Scientist: A valine in a loop between two cysteines stands out at this site on a metazoan SP-RING-type domain-containing protein. The binder is a nanobody, numbered sequentially along its chain.

The target is: KRWFQSNNDDSIQQTGILVSLKCPITFKRIQLPARGADCKHIQCFDLQSYLQLNCDRGTWRCPVCNNSAQLEGLEVDQYIWGILSGVNNNKMEVEEITIDPSANWKAHSRETDEEASLSSF

The starting nanobody is: QVQLQESGGGLVQAGGSLRLSCAVSGITVSDYIMYWYRQAPGKQRELVAIITISGYISYADSAKGRFTISRDNTKNTVYLQMDNLKPEDTAVYYCNAQGGPEQYWGQGTQVTVSS

Predicted structure:
């Protein structure tokens, strides 16, 4: 029985973090990954989608953490942007990546026949 | 120790409804982005629904109008209400919690929709 493991993914998760490339606002692939300067999460939202969300009567609060994310404080995540640029330029069907503590990343692929170790994709 | 425990799965006829629960211990659900994923045999894992820390909710196109994610902070539990179920909804459903660099998965609950 595996009840004390919480699941096998828990021990594997300590070596890497699954990050979604989908915008939590639109559920579509992020084109330009943004966060507010005060955000403490890896998950990005799509910059243009965020601007559209706020263009009329927006509160200018991060849709992920609800911290203030005013226009002048928005930051593009250069690391995620590089990954997305590569994925987009190669027209890859990737919706998730795994990032390890050394900032290496790996795309989740259908070629993995099991829920792959986050460190070994 | 953090645990995410899914329940509420089972066998249901097409058109039926199920409510999945993800009972969480060791963390506070409102501090984490909560996701529901599903994986059918031989298919790639699919993100189905999101409820963010701020309470913002979004769904995959395949789930819009039929599924409802919710969070009960007093019970530290996330739900996925699934209505008008279809055979293509058959899968193992997993909840996932993500904060900063932290991420936790449940073990999954099987949902089987018969025609």
């Amino acid at each position: 029985k595996r009840w004390f493991q919480s699941n096998n993914d828990d021990s594997i998760q300590q070596t890497g973090i699954l990050v979604s490339l989908k915008c939590p606002i639109t559920f579509k692939r992020i084109q330009l990954p943004a966060r507010g300067a005060d955000c403490k999460h890896i998950q990005c939202f799509d910059l243009q989608s965020y601007l559209q969300l706020n263009c009329d009567r927006g509160t200018w609060r991060c849709p992920v953490c609800n911290n203030s994310a005013q226009l002048e404080g928005l930051e593009v995540d250069q690391y995620i942007w590089g990954i997305l640029s590569g994925v987009n330029n190669n027209k890859m069907e990737v919706e998730e990546i795994t990032i390890d503590p050394s900032a290496n990343w790996k795309a989740h692929s259908r070629e993995t026949d099991e829920e792959a170790s986050l460190s070994s994709f | 120790q953090v645990q995410l425990q899914e329940s509420g799965g089972g066998l249901v006829q097409a058109g039926g409804s199920l409510r999945l629960s993800c009972a969480v211990s060791g963390i506070t659900v409102s501090d984490y982005i909560m996701y529901w994923y599903r994986q059918a045999p031989g298919k790639q894992r699919e993100l189905v629904a999101i409820i963010t820390i701020s309470g913002y909710i979004s769904y995959a196109d395949s789930a819009k109008g039929r599924f409802t994610i919710s969070r009960d902070n007093t019970k530290n539990t996330v739900y996925l209400q699934m209505d008008n179920l279809k055979p293509e909804d058959t899968a193992v459903y997993y909840c996932n919690a993500q904060g900063g660099p932290e991420q936790y998965w449940g073990q999954g609950t099987q949902v089987t929709v018969s025609s």

Colleague: Structures and outcomes here are all computed, with binding judged from modelled interfaces and never measured. That valine is the target's Val64, and the nanobody's CDR2 lies along its loop. The framework covers the target's Leu18 and Phe27, while CDR3 also reaches Leu18. Each trial is compared with the parent sequence, the best design so far.

Scientist: In CDR2, Ser54 hydrogen-bonds to the backbone of the target's Pro63, pairs backbone to backbone with Val64 and touches Asn66. What does Ser54 to Ile do?

Colleague: Predicted binding is reduced, and the swap is dropped. No reliable bound arrangement emerges. Isoleucine is bulkier and has no hydroxyl, which may suit it poorly so near the target's backbone.

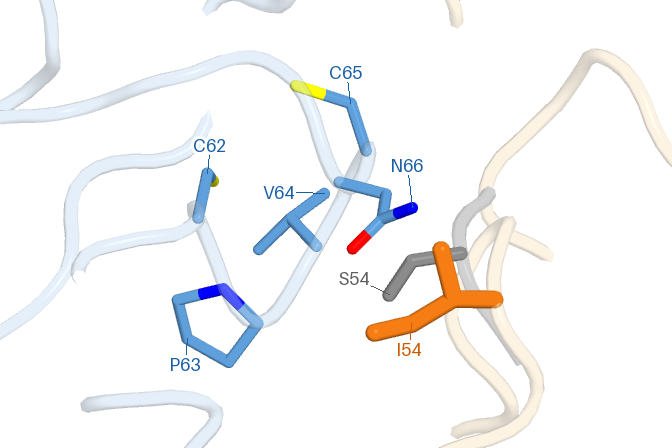
Ser54 to Ile beside target Pro63, Val64 and Asn66, with the old side chain gray, the new one orange and target residues blue. Only one of the repeated predictions is pictured each time, with dashes for its possible hydrogen bonds; only those that persist from model to model count as bonds in the text.

Scientist: Pro101 in CDR3 only grazes the target's Ile17 and Ile42. What about Pro101 to Tyr?

Colleague: That is predicted to be advantageous, and it enters the parent sequence. The nanobody shifts its position, and tyrosine rests against the target's Trp3 and Ile42. A longer side chain probably reaches hydrophobic surface that proline cannot.

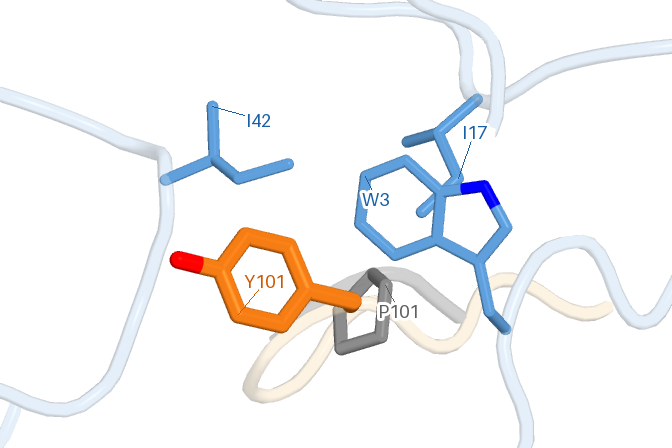
Pro101 to Tyr with target Trp3, Ile17 and Ile42.

Scientist: Further along CDR3, Glu102 touches the target's Arg2, while Gln103 lies against Ile17 and Leu18 and hydrogen-bonds to the Leu18 backbone. How do Glu102 to Ser and Gln103 to Arg fare together?

Colleague: Predicted affinity decreases sharply, leaving no dependable model of the complex. Losing glutamine's hydrogen bond could matter, but this trial alone cannot separate the swaps.

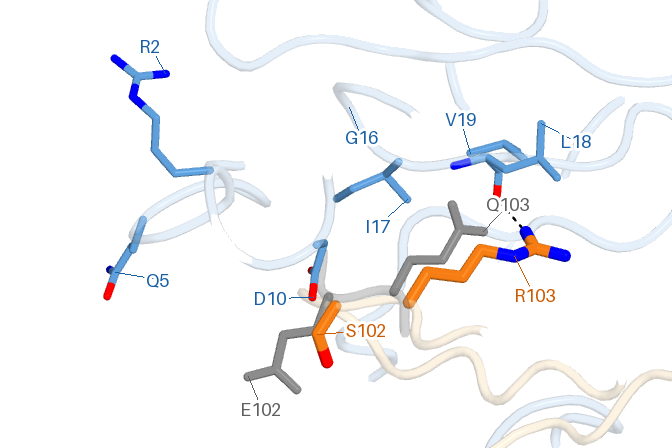
Glu102 to Ser and Gln103 to Arg near target Arg2, Ile17 and Leu18.

Scientist: And Ser54 to Thr, where serine bonds to the target's Pro63 and Val64?

Colleague: It is expected to hurt badly, and the binding geometry becomes uncertain. Threonine keeps a hydroxyl, so that group is apparently insufficient. Its extra methyl may crowd the loop.

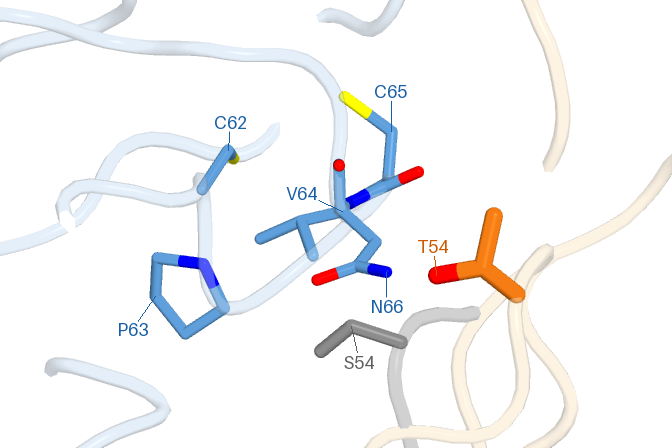
Ser54 to Thr beside target Pro63, Val64 and Asn66.

Scientist: What about Glu102 to Ser alone, replacing the residue against the target's Arg2?

Colleague: Predicted binding is essentially unchanged, so the parent sequence keeps glutamate. Serine touches the target's Gln5 instead. The Arg2 contact seems dispensable, which points to Gln103 to Arg as the source of the earlier pair's loss.

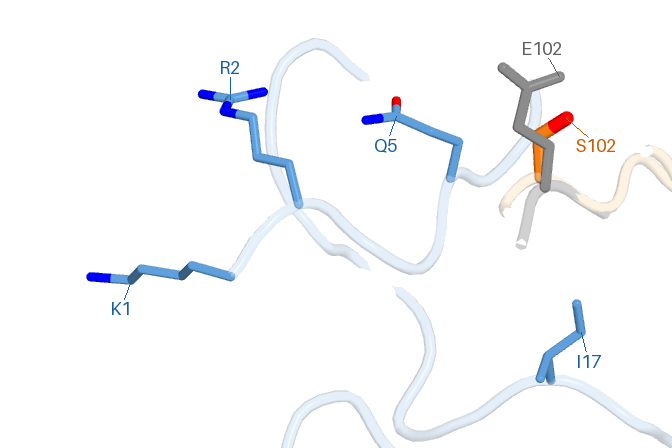
Glu102 to Ser near target Arg2 and Gln5.

Scientist: Ser54 bonds to the target's Pro63 and Val64, and Gln103 to its Leu18. What happens with Ser54 to Asn plus Gln103 to Lys?

Colleague: The combination is predicted to be severely damaging, with no trustworthy placement of the nanobody. Both swaps alter residues that bond to target backbone, so either or both could be responsible.

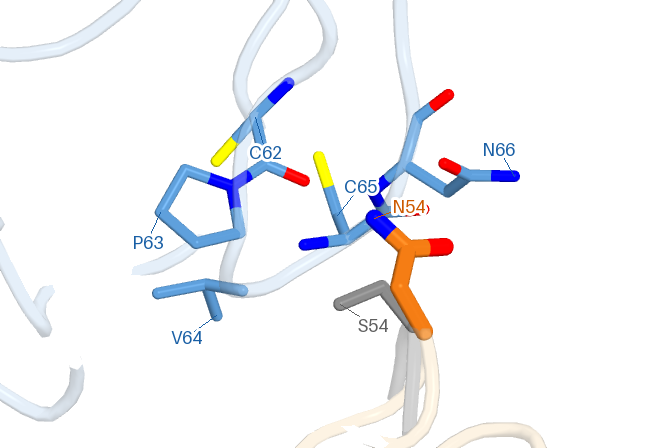
Ser54 to Asn, laid onto the earlier design's pose, beside target Pro63, Val64 and Asn66.

Scientist: In CDR2, Thr52 sits against the target's Pro63 and Val64 and bonds to the Pro63 backbone, while Tyr56 now touches the target's Leu53. How about Thr52 to Gly with Tyr56 to Ile?

Colleague: Predicted binding is greatly reduced, and the model settles on no convincing complex. Glycine removes a hydroxyl and adds flexibility, while isoleucine removes an aromatic face. Either might loosen CDR2's hold.

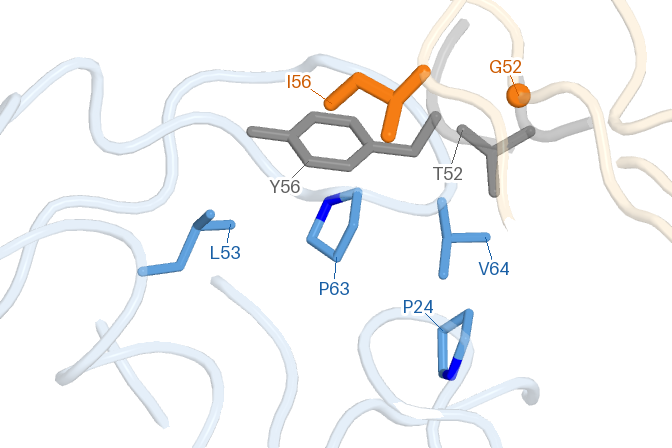
Thr52 to Gly and Tyr56 to Ile with target Leu53, Pro63 and Val64.

Scientist: Tyr101 meets the target's Trp3 and Ile42, and Gln103 its Ile17 and Leu18. What follows from Tyr101 to Pro and Gln103 to Asn?

Colleague: There is a large drop in predicted affinity, and the docking is unresolved. Proline undoes the earlier gain, and the shorter asparagine may fall short of the Leu18 backbone, though its own effect is not isolated.

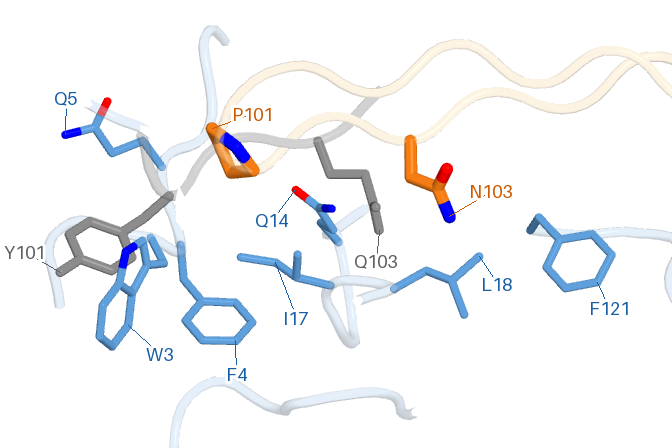
Tyr101 to Pro and Gln103 to Asn near target Trp3, Ile17 and Leu18.

Scientist: Tyr32 in CDR1 has no consistent target contact. Ile53 in CDR2 pairs with the backbone of the target's Val64 and touches Val64 and Cys65. What about Tyr32 to Gln with Ile53 to Trp?

Colleague: Together they are expected to hurt considerably, and no clear binding mode appears. Tryptophan may be too large beside the loop, or Tyr32 may support the nanobody's own shape.

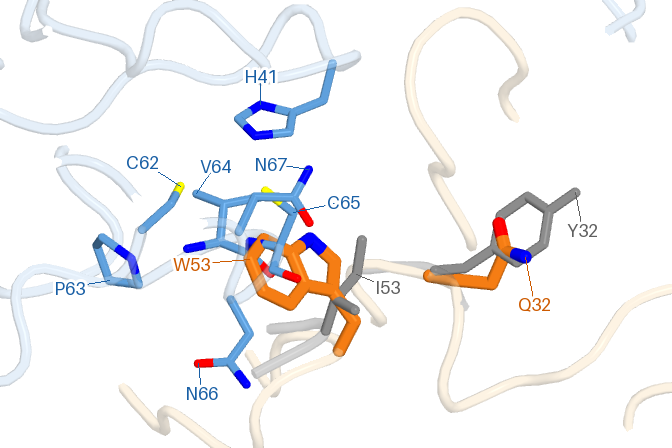
Tyr32 to Gln and Ile53 to Trp, laid onto the earlier design's pose, near target His41, Val64 and Cys65.

Scientist: Gln98 in CDR3 now just brushes the target's Ile17, Leu18, Val19, Ile42 and Gln43. What does Gln98 to Leu give?

Colleague: Predicted binding is improved, and leucine joins the parent sequence. It lightly touches Ile17, Leu18 and Ile42, and the nanobody's Thr52 gains a hydrogen bond to the target's Val64 backbone. A nonpolar side chain plausibly suits these greasy neighbours, although such faint contacts explain little by themselves.

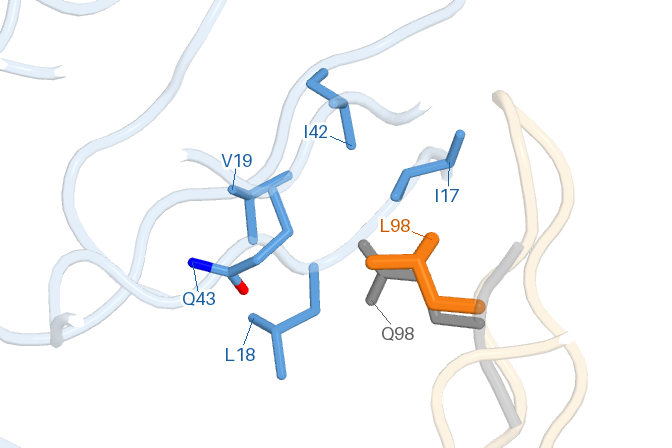
Gln98 to Leu with target Ile17, Leu18 and Ile42.

Scientist: In this parent sequence, Glu102 only skims the target's Ile17. How does Glu102 to Ser fare here?

Colleague: It is predicted to be tolerated, with no real gain, and is not kept. Serine lies loosely near the target's Trp3, Gln5 and Ile17. Elsewhere, the nanobody's Gln44 bonds to the target's Ser109 backbone and its Tyr56 meets the target's Pro24, without changing the outcome. Position 102 looks peripheral.

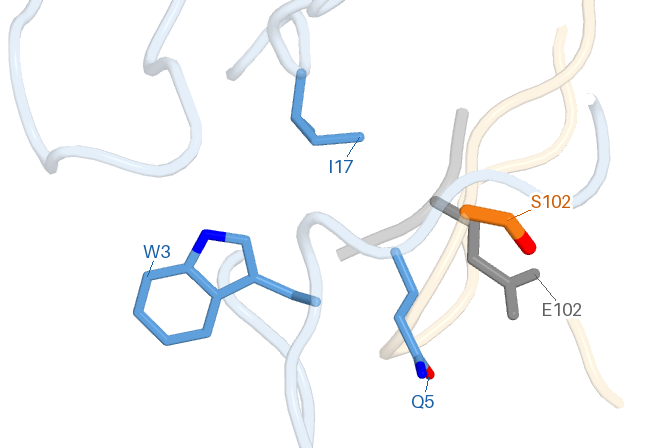
Glu102 to Ser near target Trp3, Gln5 and Ile17.

Scientist: And Ser54 to Ile on this background, with serine still bonded to the target's Pro63 and Val64?

Colleague: Predicted affinity decreases. Isoleucine keeps the Val64 backbone pairing and touches Pro63, Cys65 and Asn66, but the Pro63 hydrogen bond is gone. The nanobody's Thr52 also loses its bond to Val64, while Gln44 gains one to the target's Ser109. Extra surface contact apparently cannot replace close polar bonding at the loop.

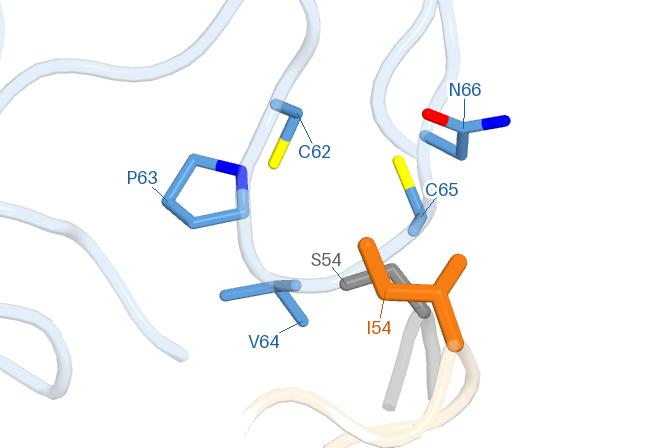
Ser54 to Ile against target Pro63, Val64, Cys65 and Asn66.

Scientist: Tyr101 and Glu102 each make only glancing contact with the target's Ile17 at this point. What about Tyr101 to Arg with Glu102 to Ser?

Colleague: The pair is expected to help, and both swaps are carried forward. Arginine lies against the target's Arg2 and Trp3, while serine grazes Trp3 and Ile17. Since serine alone is neutral on the same parent sequence, arginine probably drives the gain. Its long chain and flat, charged tip can suit a tryptophan ring.

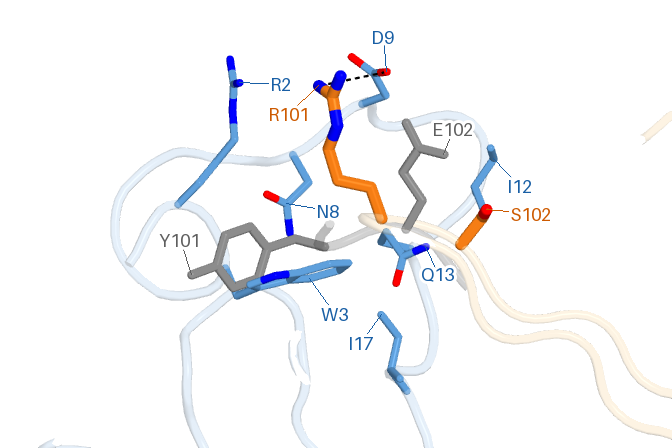
Tyr101 to Arg and Glu102 to Ser with target Arg2, Trp3 and Ile17.

Scientist: Ser54 retains its hydrogen bonds and now touches the target's Cys65 as well as Asn66. What does Ser54 to Ile do here?

Colleague: Predicted binding is much reduced. Isoleucine contacts the target from Pro63 through Asn66 and keeps the backbone pairing, and neighbouring Ile53 gains contact with Val64. Yet the hydrogen bonds from position 54 to Pro63 and from Thr52 to Val64 are lost again, suggesting that bulk disturbs the loop's fit.

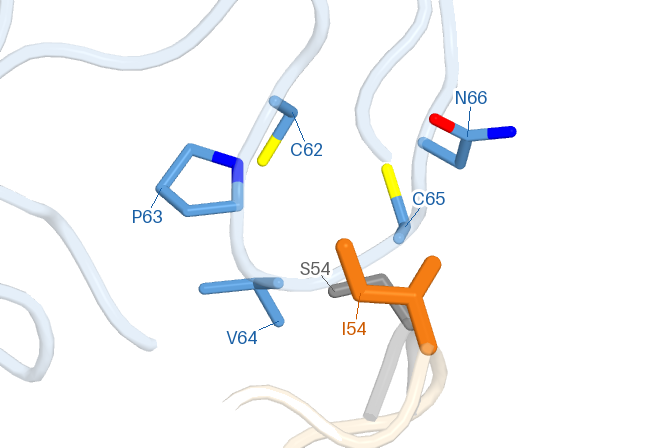
Ser54 to Ile alongside target Pro63, Val64, Cys65 and Asn66.

Scientist: Tyr35 in CDR1 hydrogen-bonds to the target's Gln43, and Gly100 in CDR3 brushes its Trp3 and Lys40. How about Tyr35 to Glu with Gly100 to Asn?

Colleague: That is predicted to be strongly damaging. Glutamate makes no lasting target contact, asparagine rests on Lys40, and the nanobody's Ile50 loses the target's Pro24. Glutamate may be too short to reach Gln43, but replacing a flexible glycine could also contribute.

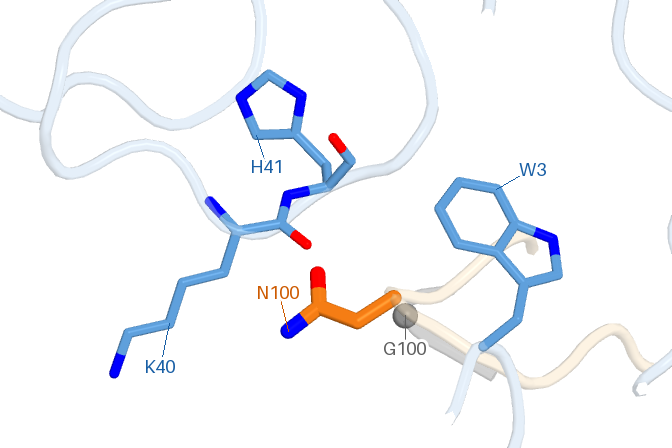
Gly100 to Asn near target Trp3, Lys40 and His41.

Scientist: Gln103 still lies against the target's Ile17 and Leu18, bonded to the Leu18 backbone. What about Gln103 to Asp alone?

Colleague: Predicted affinity decreases steeply, and the nanobody has no well-defined position. Aspartate is shorter and puts charge beside hydrophobic residues. With arginine, lysine and asparagine also appearing in poorer designs, glutamine's reach and neutral amide both seem to matter.

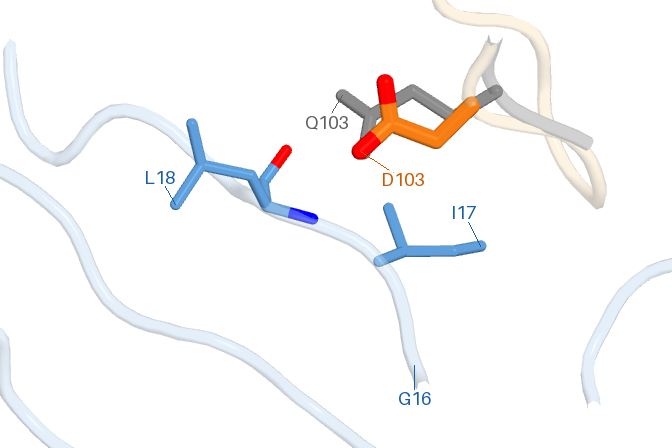
Gln103 to Asp, laid onto the earlier design's pose, beside target Gly16, Ile17 and Leu18.

Scientist: And Ser54 to Leu, where serine bonds to the target's Pro63 and Val64 and touches Cys65 and Asn66?

Colleague: It is expected to hurt a great deal, with no credible complex to inspect. Leucine branches farther out than isoleucine or threonine, so the shared problem is probably size.

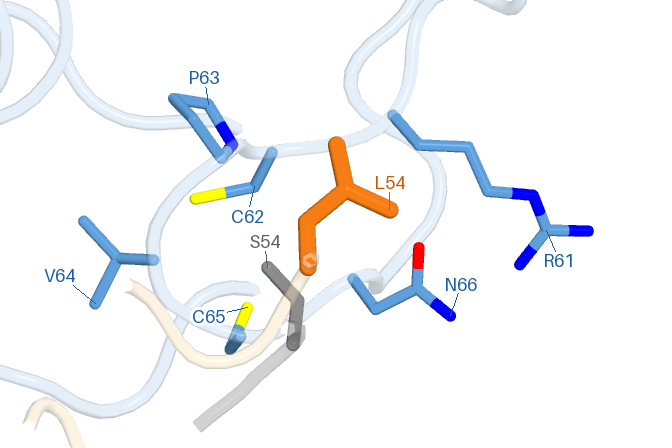
Ser54 to Leu beside target Pro63, Val64, Cys65 and Asn66.

Scientist: Which design comes out best overall?

Colleague: The one carrying Gln98 to Leu, Pro101 to Arg and Glu102 to Ser. Its predicted binding is greatly improved over the start, though the modelled interface is only moderately certain.

Its sequence is: QVQLQESGGGLVQAGGSLRLSCAVSGITVSDYIMYWYRQAPGKQRELVAIITISGYISYADSAKGRFTISRDNTKNTVYLQMDNLKPEDTAVYYCNALGGRSQYWGQGTQVTVSS

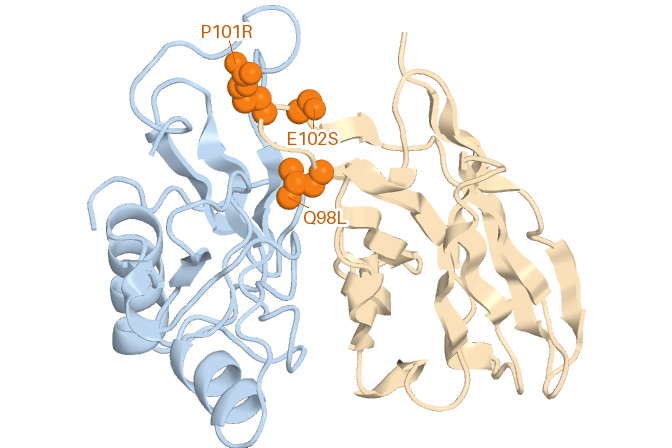
The whole final complex, with the target pale blue, the binder pale orange and side chains that differ from the start as orange spheres.

Scientist: So what does this target want from a binder?

Colleague: The predictions favor close hydrogen bonding to its exposed backbone, through a small Ser54 at Pro63 and Val64 and a neutral Gln103 at Leu18. They also favor nonpolar Leu98 near the target's Ile42 and a long side chain at 101, preferably arginine, toward its Trp3. Position 102 accepts glutamate or serine.

Tyr35, Thr52, Ile53 and Tyr56 look worth keeping, though they change only in paired swaps. The modelled framework adds untested support: Tyr37 and Trp105 cover the target's Leu18, Leu47 covers its Phe27, and Arg45 and Asp61 form salt bridges with its Glu96 and Lys28. Above all, the predictions favor avoiding anything larger than serine at 54, and charged or shorter replacements at 103.